# Antibody design against a carrier domain-containing protein

The target is a carrier domain-containing protein from Alphaproteobacteria.

Target sequence: MASDKGEAEITAWCVAHLAKGLRRPAEKIDPQAKFTRLGVDSAMAVYLVAELEEWLGRELAPELAFEYPTIATLARHLAGEPD

Starting antibody Fv, numbered sequentially along each chain: VH: QVQLVQSGAEVKKPGSSVKVSCKASGGTLSLVIIGWVRQAPGQGLEWVGSVDADDGTTNYARKFQGRVTITADKSSNIAYMELTSLRFEDTAVYYCARGLKSMSIDAPGIPSGTFYVWGQGTTVTVSS VL: QSALTQPPSASGSPGQSVTISCTGTYNDPENYGGVSWYQQHAGKVPKLMIFEDSIRPSGVPDRFSGSKSGNTASLTVSGLQAEDEADYYCSSFDLSLREVVFGGGTKLTVL

Every structure and outcome described here is a computational prediction, not a measurement.

## 1. Heavy Leu29 and light Ser58

Heavy Leu29 makes no steady contact, while light Ser58, in CDR-L2, touches the target's Ala61 and forms a backbone hydrogen bond with Glu63. What follows from changing Leu29 to Phe and Ser58 to Arg?

The modelled interaction gets stronger, and this design becomes the reference. Phe29 meets the target's Tyr68, while Arg58 keeps serine's contacts and adds a hydrogen bond to the backbone of Glu59. Either larger side chain could be responsible.

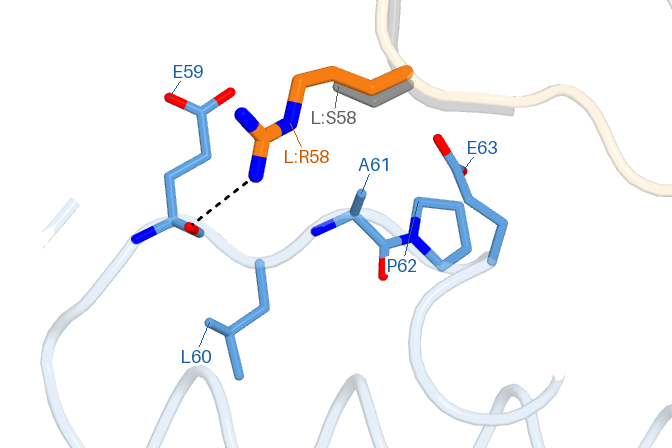
Light Ser58 to Arg beside target residues Glu59 to Glu63, with the old side chain gray, the new one orange and the target blue. Throughout, dashed lines are the polar contacts of just the one model drawn; the discussion ignores those that don't recur across predictions.

## 2. Heavy Leu100 and light Phe51

Heavy Leu100 in CDR-H3 and light Phe51 in the framework both rest against the target's Glu63 and Phe66, and Leu100 also meets Glu67. How does the design fare with Leu100 to Ile and Phe51 to His?

It yields a much weaker modelled interaction, with no reliably placed complex. Altered branching or a more polar ring may disturb the packing around Phe66.

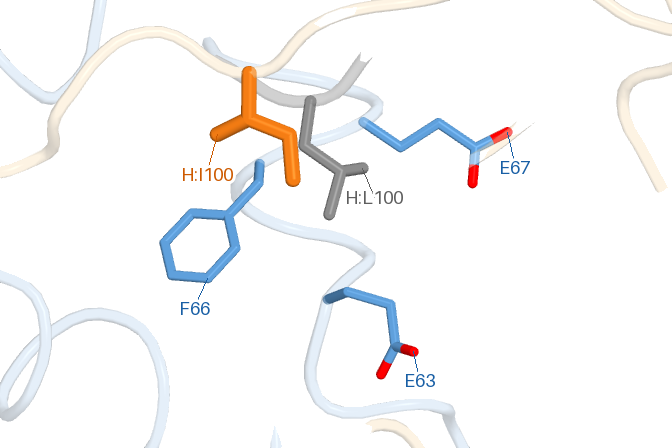
Heavy Leu100 to Ile with the target's Glu63, Phe66 and Glu67.

## 3. Heavy Thr28 and light Phe51

Heavy Thr28 only grazes the target's His77, Gly80 and Glu81. What if we change Thr28 to Ser, along with light Phe51 to Leu beside the target's Glu63 and Phe66?

Again the modelled interaction is far weaker and the binding arrangement uncertain. Since Thr28 is peripheral, losing the aromatic ring is the likelier cause.

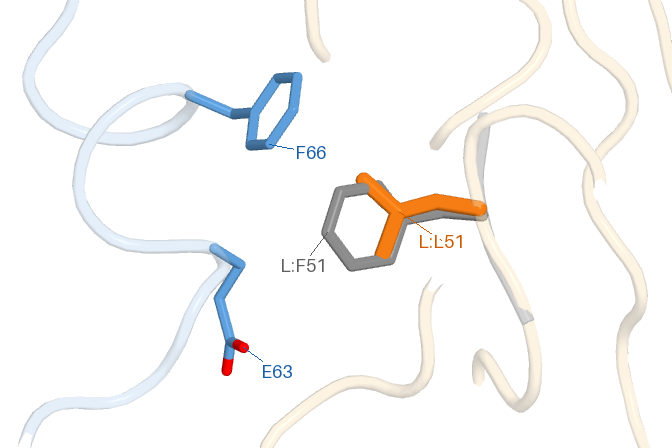
Light Phe51 to Leu with the target's Glu63 and Phe66.

## 4. Heavy Lys101

Heavy Lys101 lies against the target's Pro69 and the like-charged Lys34, and its backbone hydrogen-bonds to that of Phe66. What does Lys101 to Tyr do?

It greatly strengthens the modelled interaction, giving a new reference. Tyr101 keeps those contacts and also packs against Phe66. The gain probably comes from removing charge repulsion while supplying a broad ring.

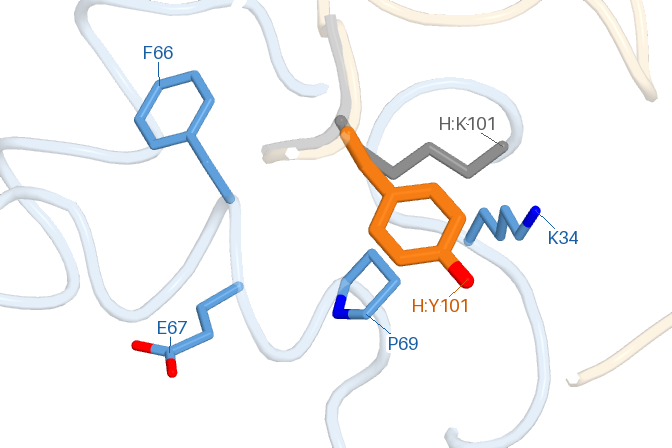
Heavy Lys101 to Tyr among the target's Lys34, Phe66, Glu67 and Pro69.

## 5. Light Arg56 and Pro57

In CDR-L2, Arg56 brushes the target's Pro62, and Pro57 brushes Glu63. Where do Arg56 to Leu and Pro57 to Asn lead?

The modelled interaction weakens sharply. Both faint contacts remain, but light Arg58 loses its backbone hydrogen bond to Glu63. Proline's rigidity may help hold this loop in position, and removing a positive charge near an acidic surface could also matter.

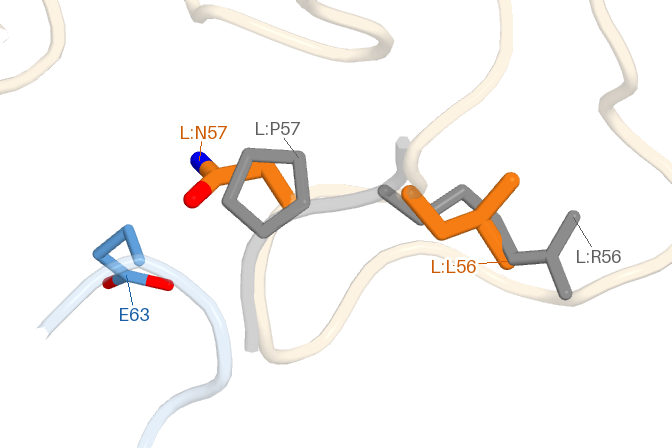
Light Arg56 to Leu and Pro57 to Asn near the target's Glu63.

## 6. Heavy Tyr116

Heavy Tyr116 lies against the target's Glu63 and Glu67. What happens when Tyr116 to Phe removes its hydroxyl?

The modelled interaction is essentially unchanged, so the reference keeps tyrosine. Phe116 touches both glutamates, suggesting that the ring suffices. Elsewhere, heavy Met103 gains contact with the target's Ala45, while heavy Tyr101 stops packing against Phe66.

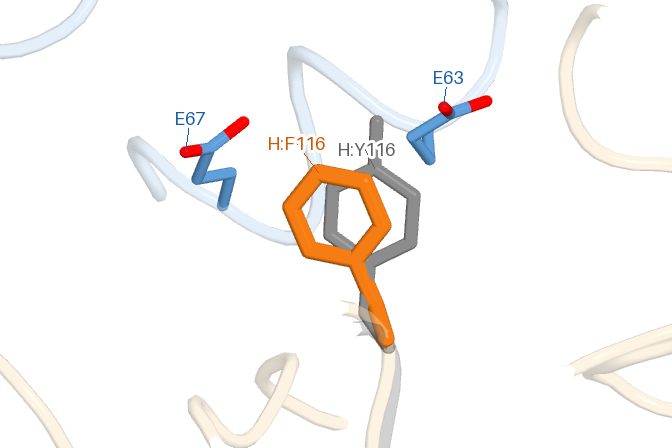
Heavy Tyr116 to Phe with the target's Glu63 and Glu67.

## 7. Heavy Met103 and Tyr116

Heavy Met103 nestles among the target's Phe35, Thr36, Asp41, Ser42 and Phe66, while Tyr116 contacts Glu63 and Glu67. What is the effect of Met103 to Asn with Tyr116 to Asn?

A weaker modelled interaction results. Asn103 touches only Thr36 and Phe66, and heavy Tyr101 no longer packs against Phe66. New polar links appear: hydrogen bonds from Asn103's backbone to Thr36 and from Asn116 to Glu67, and a salt bridge from heavy Asp106 to the target's Arg37. They apparently cannot make up for the lost packing.

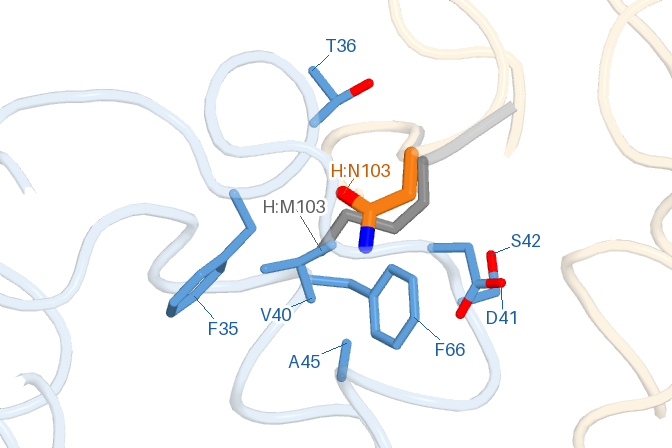
Heavy Met103 to Asn among target residues including Phe35, Thr36 and Phe66.

## 8. Heavy Leu100 and light Ile55

Heavy Leu100 contacts the target's Phe66 and Glu67, and light Ile55 contacts Val46 and Phe66. How do Leu100 to Gly and Ile55 to Pro play out?

The modelled interaction gets weaker. Gly100 hardly reaches Phe66, and Pro55 retains only Val46. Heavy Arg98 loses its salt bridge to Glu67, and heavy Tyr101 its packing and hydrogen bond with Phe66. Uncovering Phe66 probably outweighs the new contacts of heavy Leu31 with Pro69 and light Phe51 with Pro62.

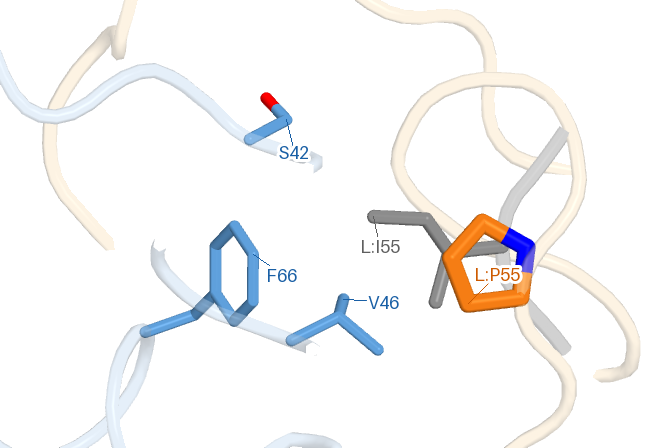
Light Ile55 to Pro with the target's Ser42, Val46 and Phe66.

## 9. Heavy Leu100 and light Arg58

Heavy Leu100 sits against the target's Phe66 and Glu67, and light Arg58 against Ala61 and Glu63. What comes of Leu100 to Glu and Arg58 to Asp?

The modelled interaction becomes far weaker, and no dependable pose emerges. Both replacements put negative charge near target glutamates, so repulsion is plausible.

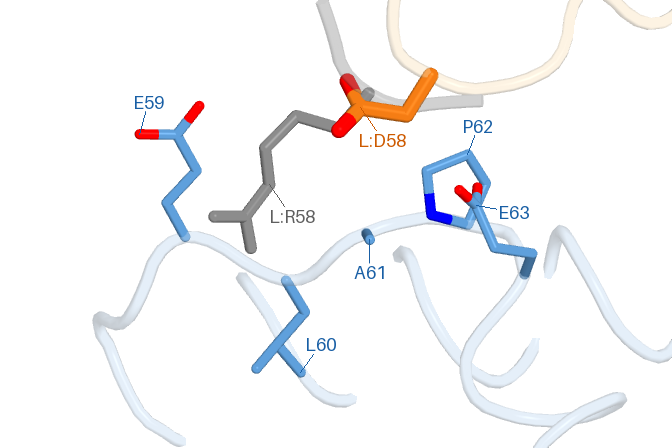
Light Arg58 to Asp beside target residues Glu59 to Glu63.

## 10. Heavy Arg98 and light Pro57

Heavy Arg98 forms a salt bridge with the target's Glu67, and light Pro57 skims Glu63. How does the complex respond to Arg98 to His and Pro57 to Gln?

Its modelled interaction gets much weaker. His98, shorter and mostly neutral, touches Glu67 without a salt bridge. Gln57 still skims Glu63, but light Arg58's backbone hydrogen bond disappears, as in trial 5. Both losses may contribute.

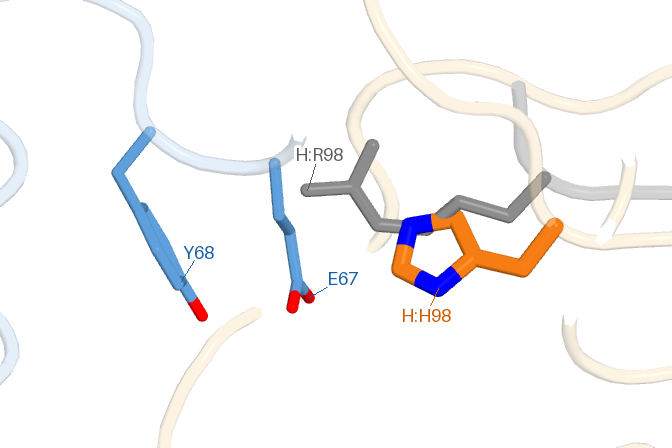
Heavy Arg98 to His with the target's Glu67 and Tyr68.

## 11. Heavy Leu100 and light Pro57

With heavy Leu100 against the target's Phe66 and Glu67, and light Pro57 just reaching Glu63, what do Leu100 to Arg and Pro57 to Thr bring?

They greatly weaken the modelled interaction and leave the pose uncertain. Arginine might suit the glutamates yet fit poorly against Phe66, though losing the proline could equally explain the result.

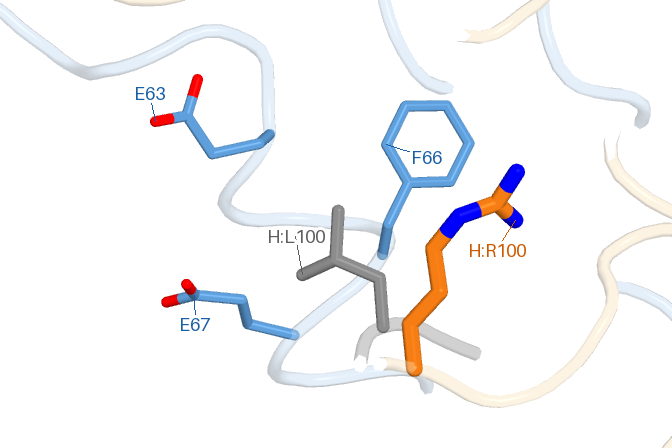
Heavy Leu100 to Arg with the target's Glu63, Phe66 and Glu67.

## 12. Light Ile55

Light Ile55 spans the target's Val46 and Phe66. What does Ile55 to Ala do on its own?

The modelled interaction is much weaker. Ala55 scarcely touches Val46 and misses Phe66, suggesting that this hydrophobic patch needs a side chain large enough to cover both.

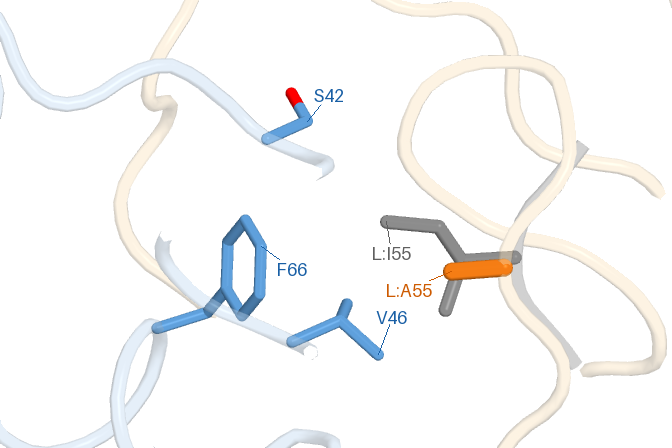
Light Ile55 to Ala with the target's Ser42, Val46 and Phe66.

## 13. Heavy Phe29 and Met103

In the reference, heavy Phe29 only grazes the target's Glu67, while Met103 fills the site between Phe35, Thr36, Asp41, Ser42 and Phe66. What about Phe29 to Leu with Met103 to Phe?

Together they weaken the modelled interaction. Leu29 has no steady contact. Phe103 additionally reaches Val40 and Ala45, but heavy Tyr101 loses its packing against Phe66. The rigid ring may fit less well than methionine, or the reversal at position 29 may be costly.

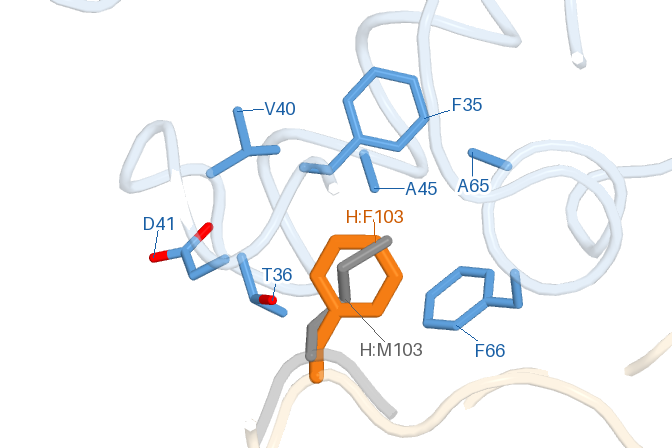
Heavy Met103 to Phe among target residues including Phe35, Val40, Ala45 and Phe66.

## 14. Heavy Ile105 and light Phe51

Heavy Ile105 has no lasting target contact, while light Phe51 meets the target's Glu63 and Phe66. What changes with Ile105 to Val and Phe51 to Tyr?

The modelled interaction weakens. Val105 stays out of contact. Tyr51 keeps the packing and hydrogen-bonds to Glu63's backbone, but light Arg58 loses its own bond to that residue. The added hydroxyl may unsettle the local fit.

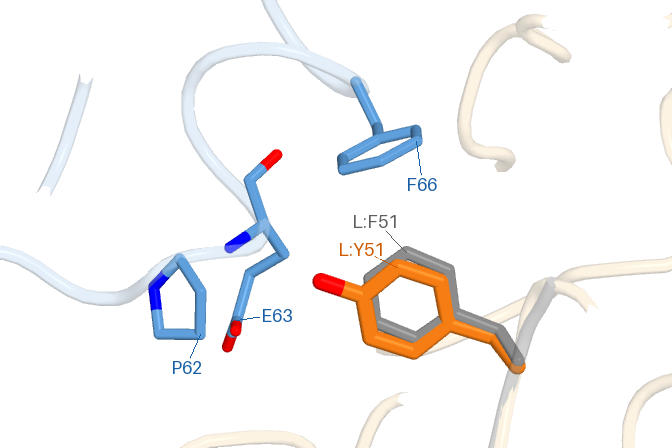
Light Phe51 to Tyr with the target's Pro62, Glu63 and Phe66.

## 15. Heavy Asp55 and light Gly34

Neither heavy Asp55 in CDR-H2 nor light Gly34 in CDR-L1 steadily touches the target. What do Asp55 to Glu and Gly34 to Tyr do?

The modelled interaction gets stronger, and the reference takes both replacements. Glu55, one carbon longer, forms a salt bridge with the target's Lys34. That is the likelier explanation, although light Tyr34, still without steady contact, could act indirectly.

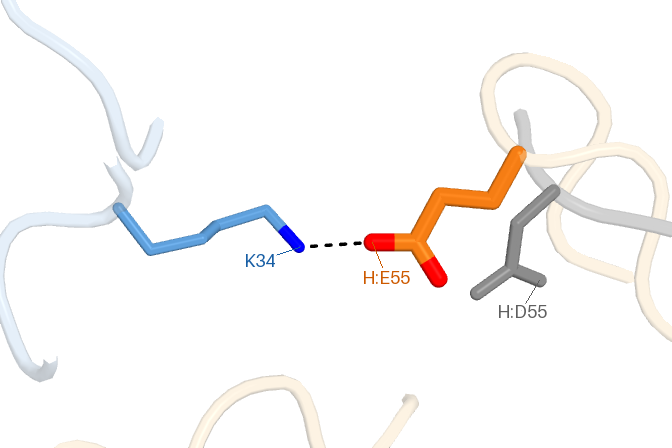
Heavy Asp55 to Glu with the target's Lys34.

## 16. Heavy Glu55 and Met103

Heavy Glu55 pairs with the target's Lys34, and Met103 now touches Ala45 as well as its earlier partners. What results from Glu55 to Asp and Met103 to Phe?

The modelled interaction is weaker. The salt bridge vanishes, and light Glu52 stops packing against the target's Ser42. Phe103 adds Val40, but as in trial 13, a wider set of contacts does not guarantee a gain. Either replacement could carry the cost.

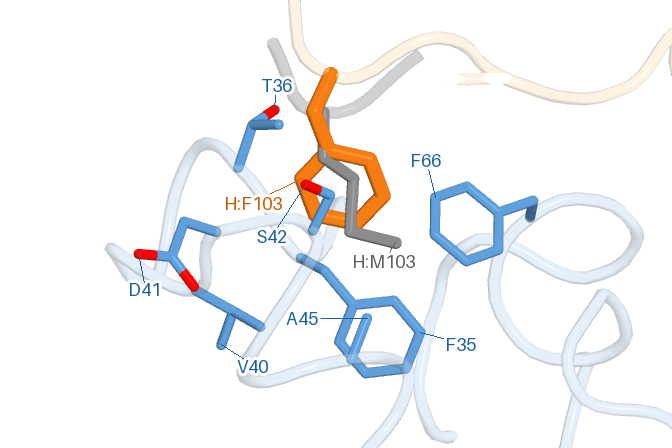
Heavy Met103 to Phe among target residues including Phe35, Val40, Ser42 and Phe66.

## What the predictions favor

The best design comes from trial 15. It carries heavy Phe29, Glu55 and Tyr101 with light Tyr34 and Arg58, and its confidently modelled interaction is far stronger than at the start.

Final sequence: VH: QVQLVQSGAEVKKPGSSVKVSCKASGGTFSLVIIGWVRQAPGQGLEWVGSVDADEGTTNYARKFQGRVTITADKSSNIAYMELTSLRFEDTAVYYCARGLYSMSIDAPGIPSGTFYVWGQGTTVTVSS VL: QSALTQPPSASGSPGQSVTISCTGTYNDPENYGYVSWYQQHAGKVPKLMIFEDSIRPRGVPDRFSGSKSGNTASLTVSGLQAEDEADYYCSSFDLSLREVVFGGGTKLTVL

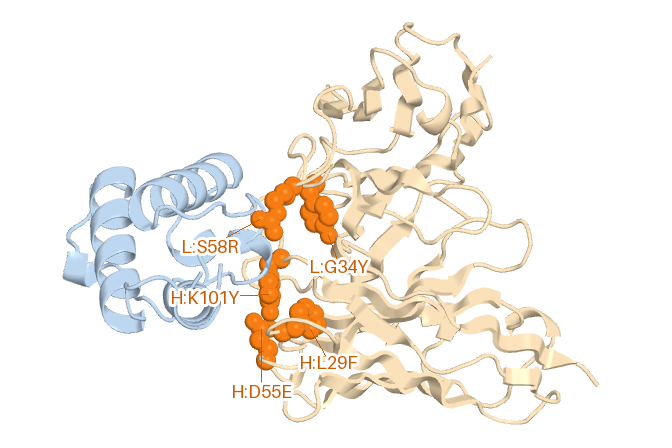
The final complex, with the target pale blue, the binder pale orange and side chains that differ from the start as orange spheres.

The predictions favor surrounding the target's Phe66 with well-fitted hydrophobic side chains: heavy Leu100, flexible heavy Met103, aromatic light Phe51 and bulky light Ile55. Near the target's Lys34, they favor a neutral ring at heavy 101 and an acid long enough to reach it at heavy 55. Along the acidic stretch from Glu59 to Glu67, they favor arginines at heavy 98 and light 58, a ring at heavy 116 and proline at light 57.

The evidence is clearest for heavy Tyr101 and light Ile55, since most other replacements come in pairs. The predictions argue against shrinking the side chains around Phe66, placing like charges together, or trading packing for extra hydrogen bonds.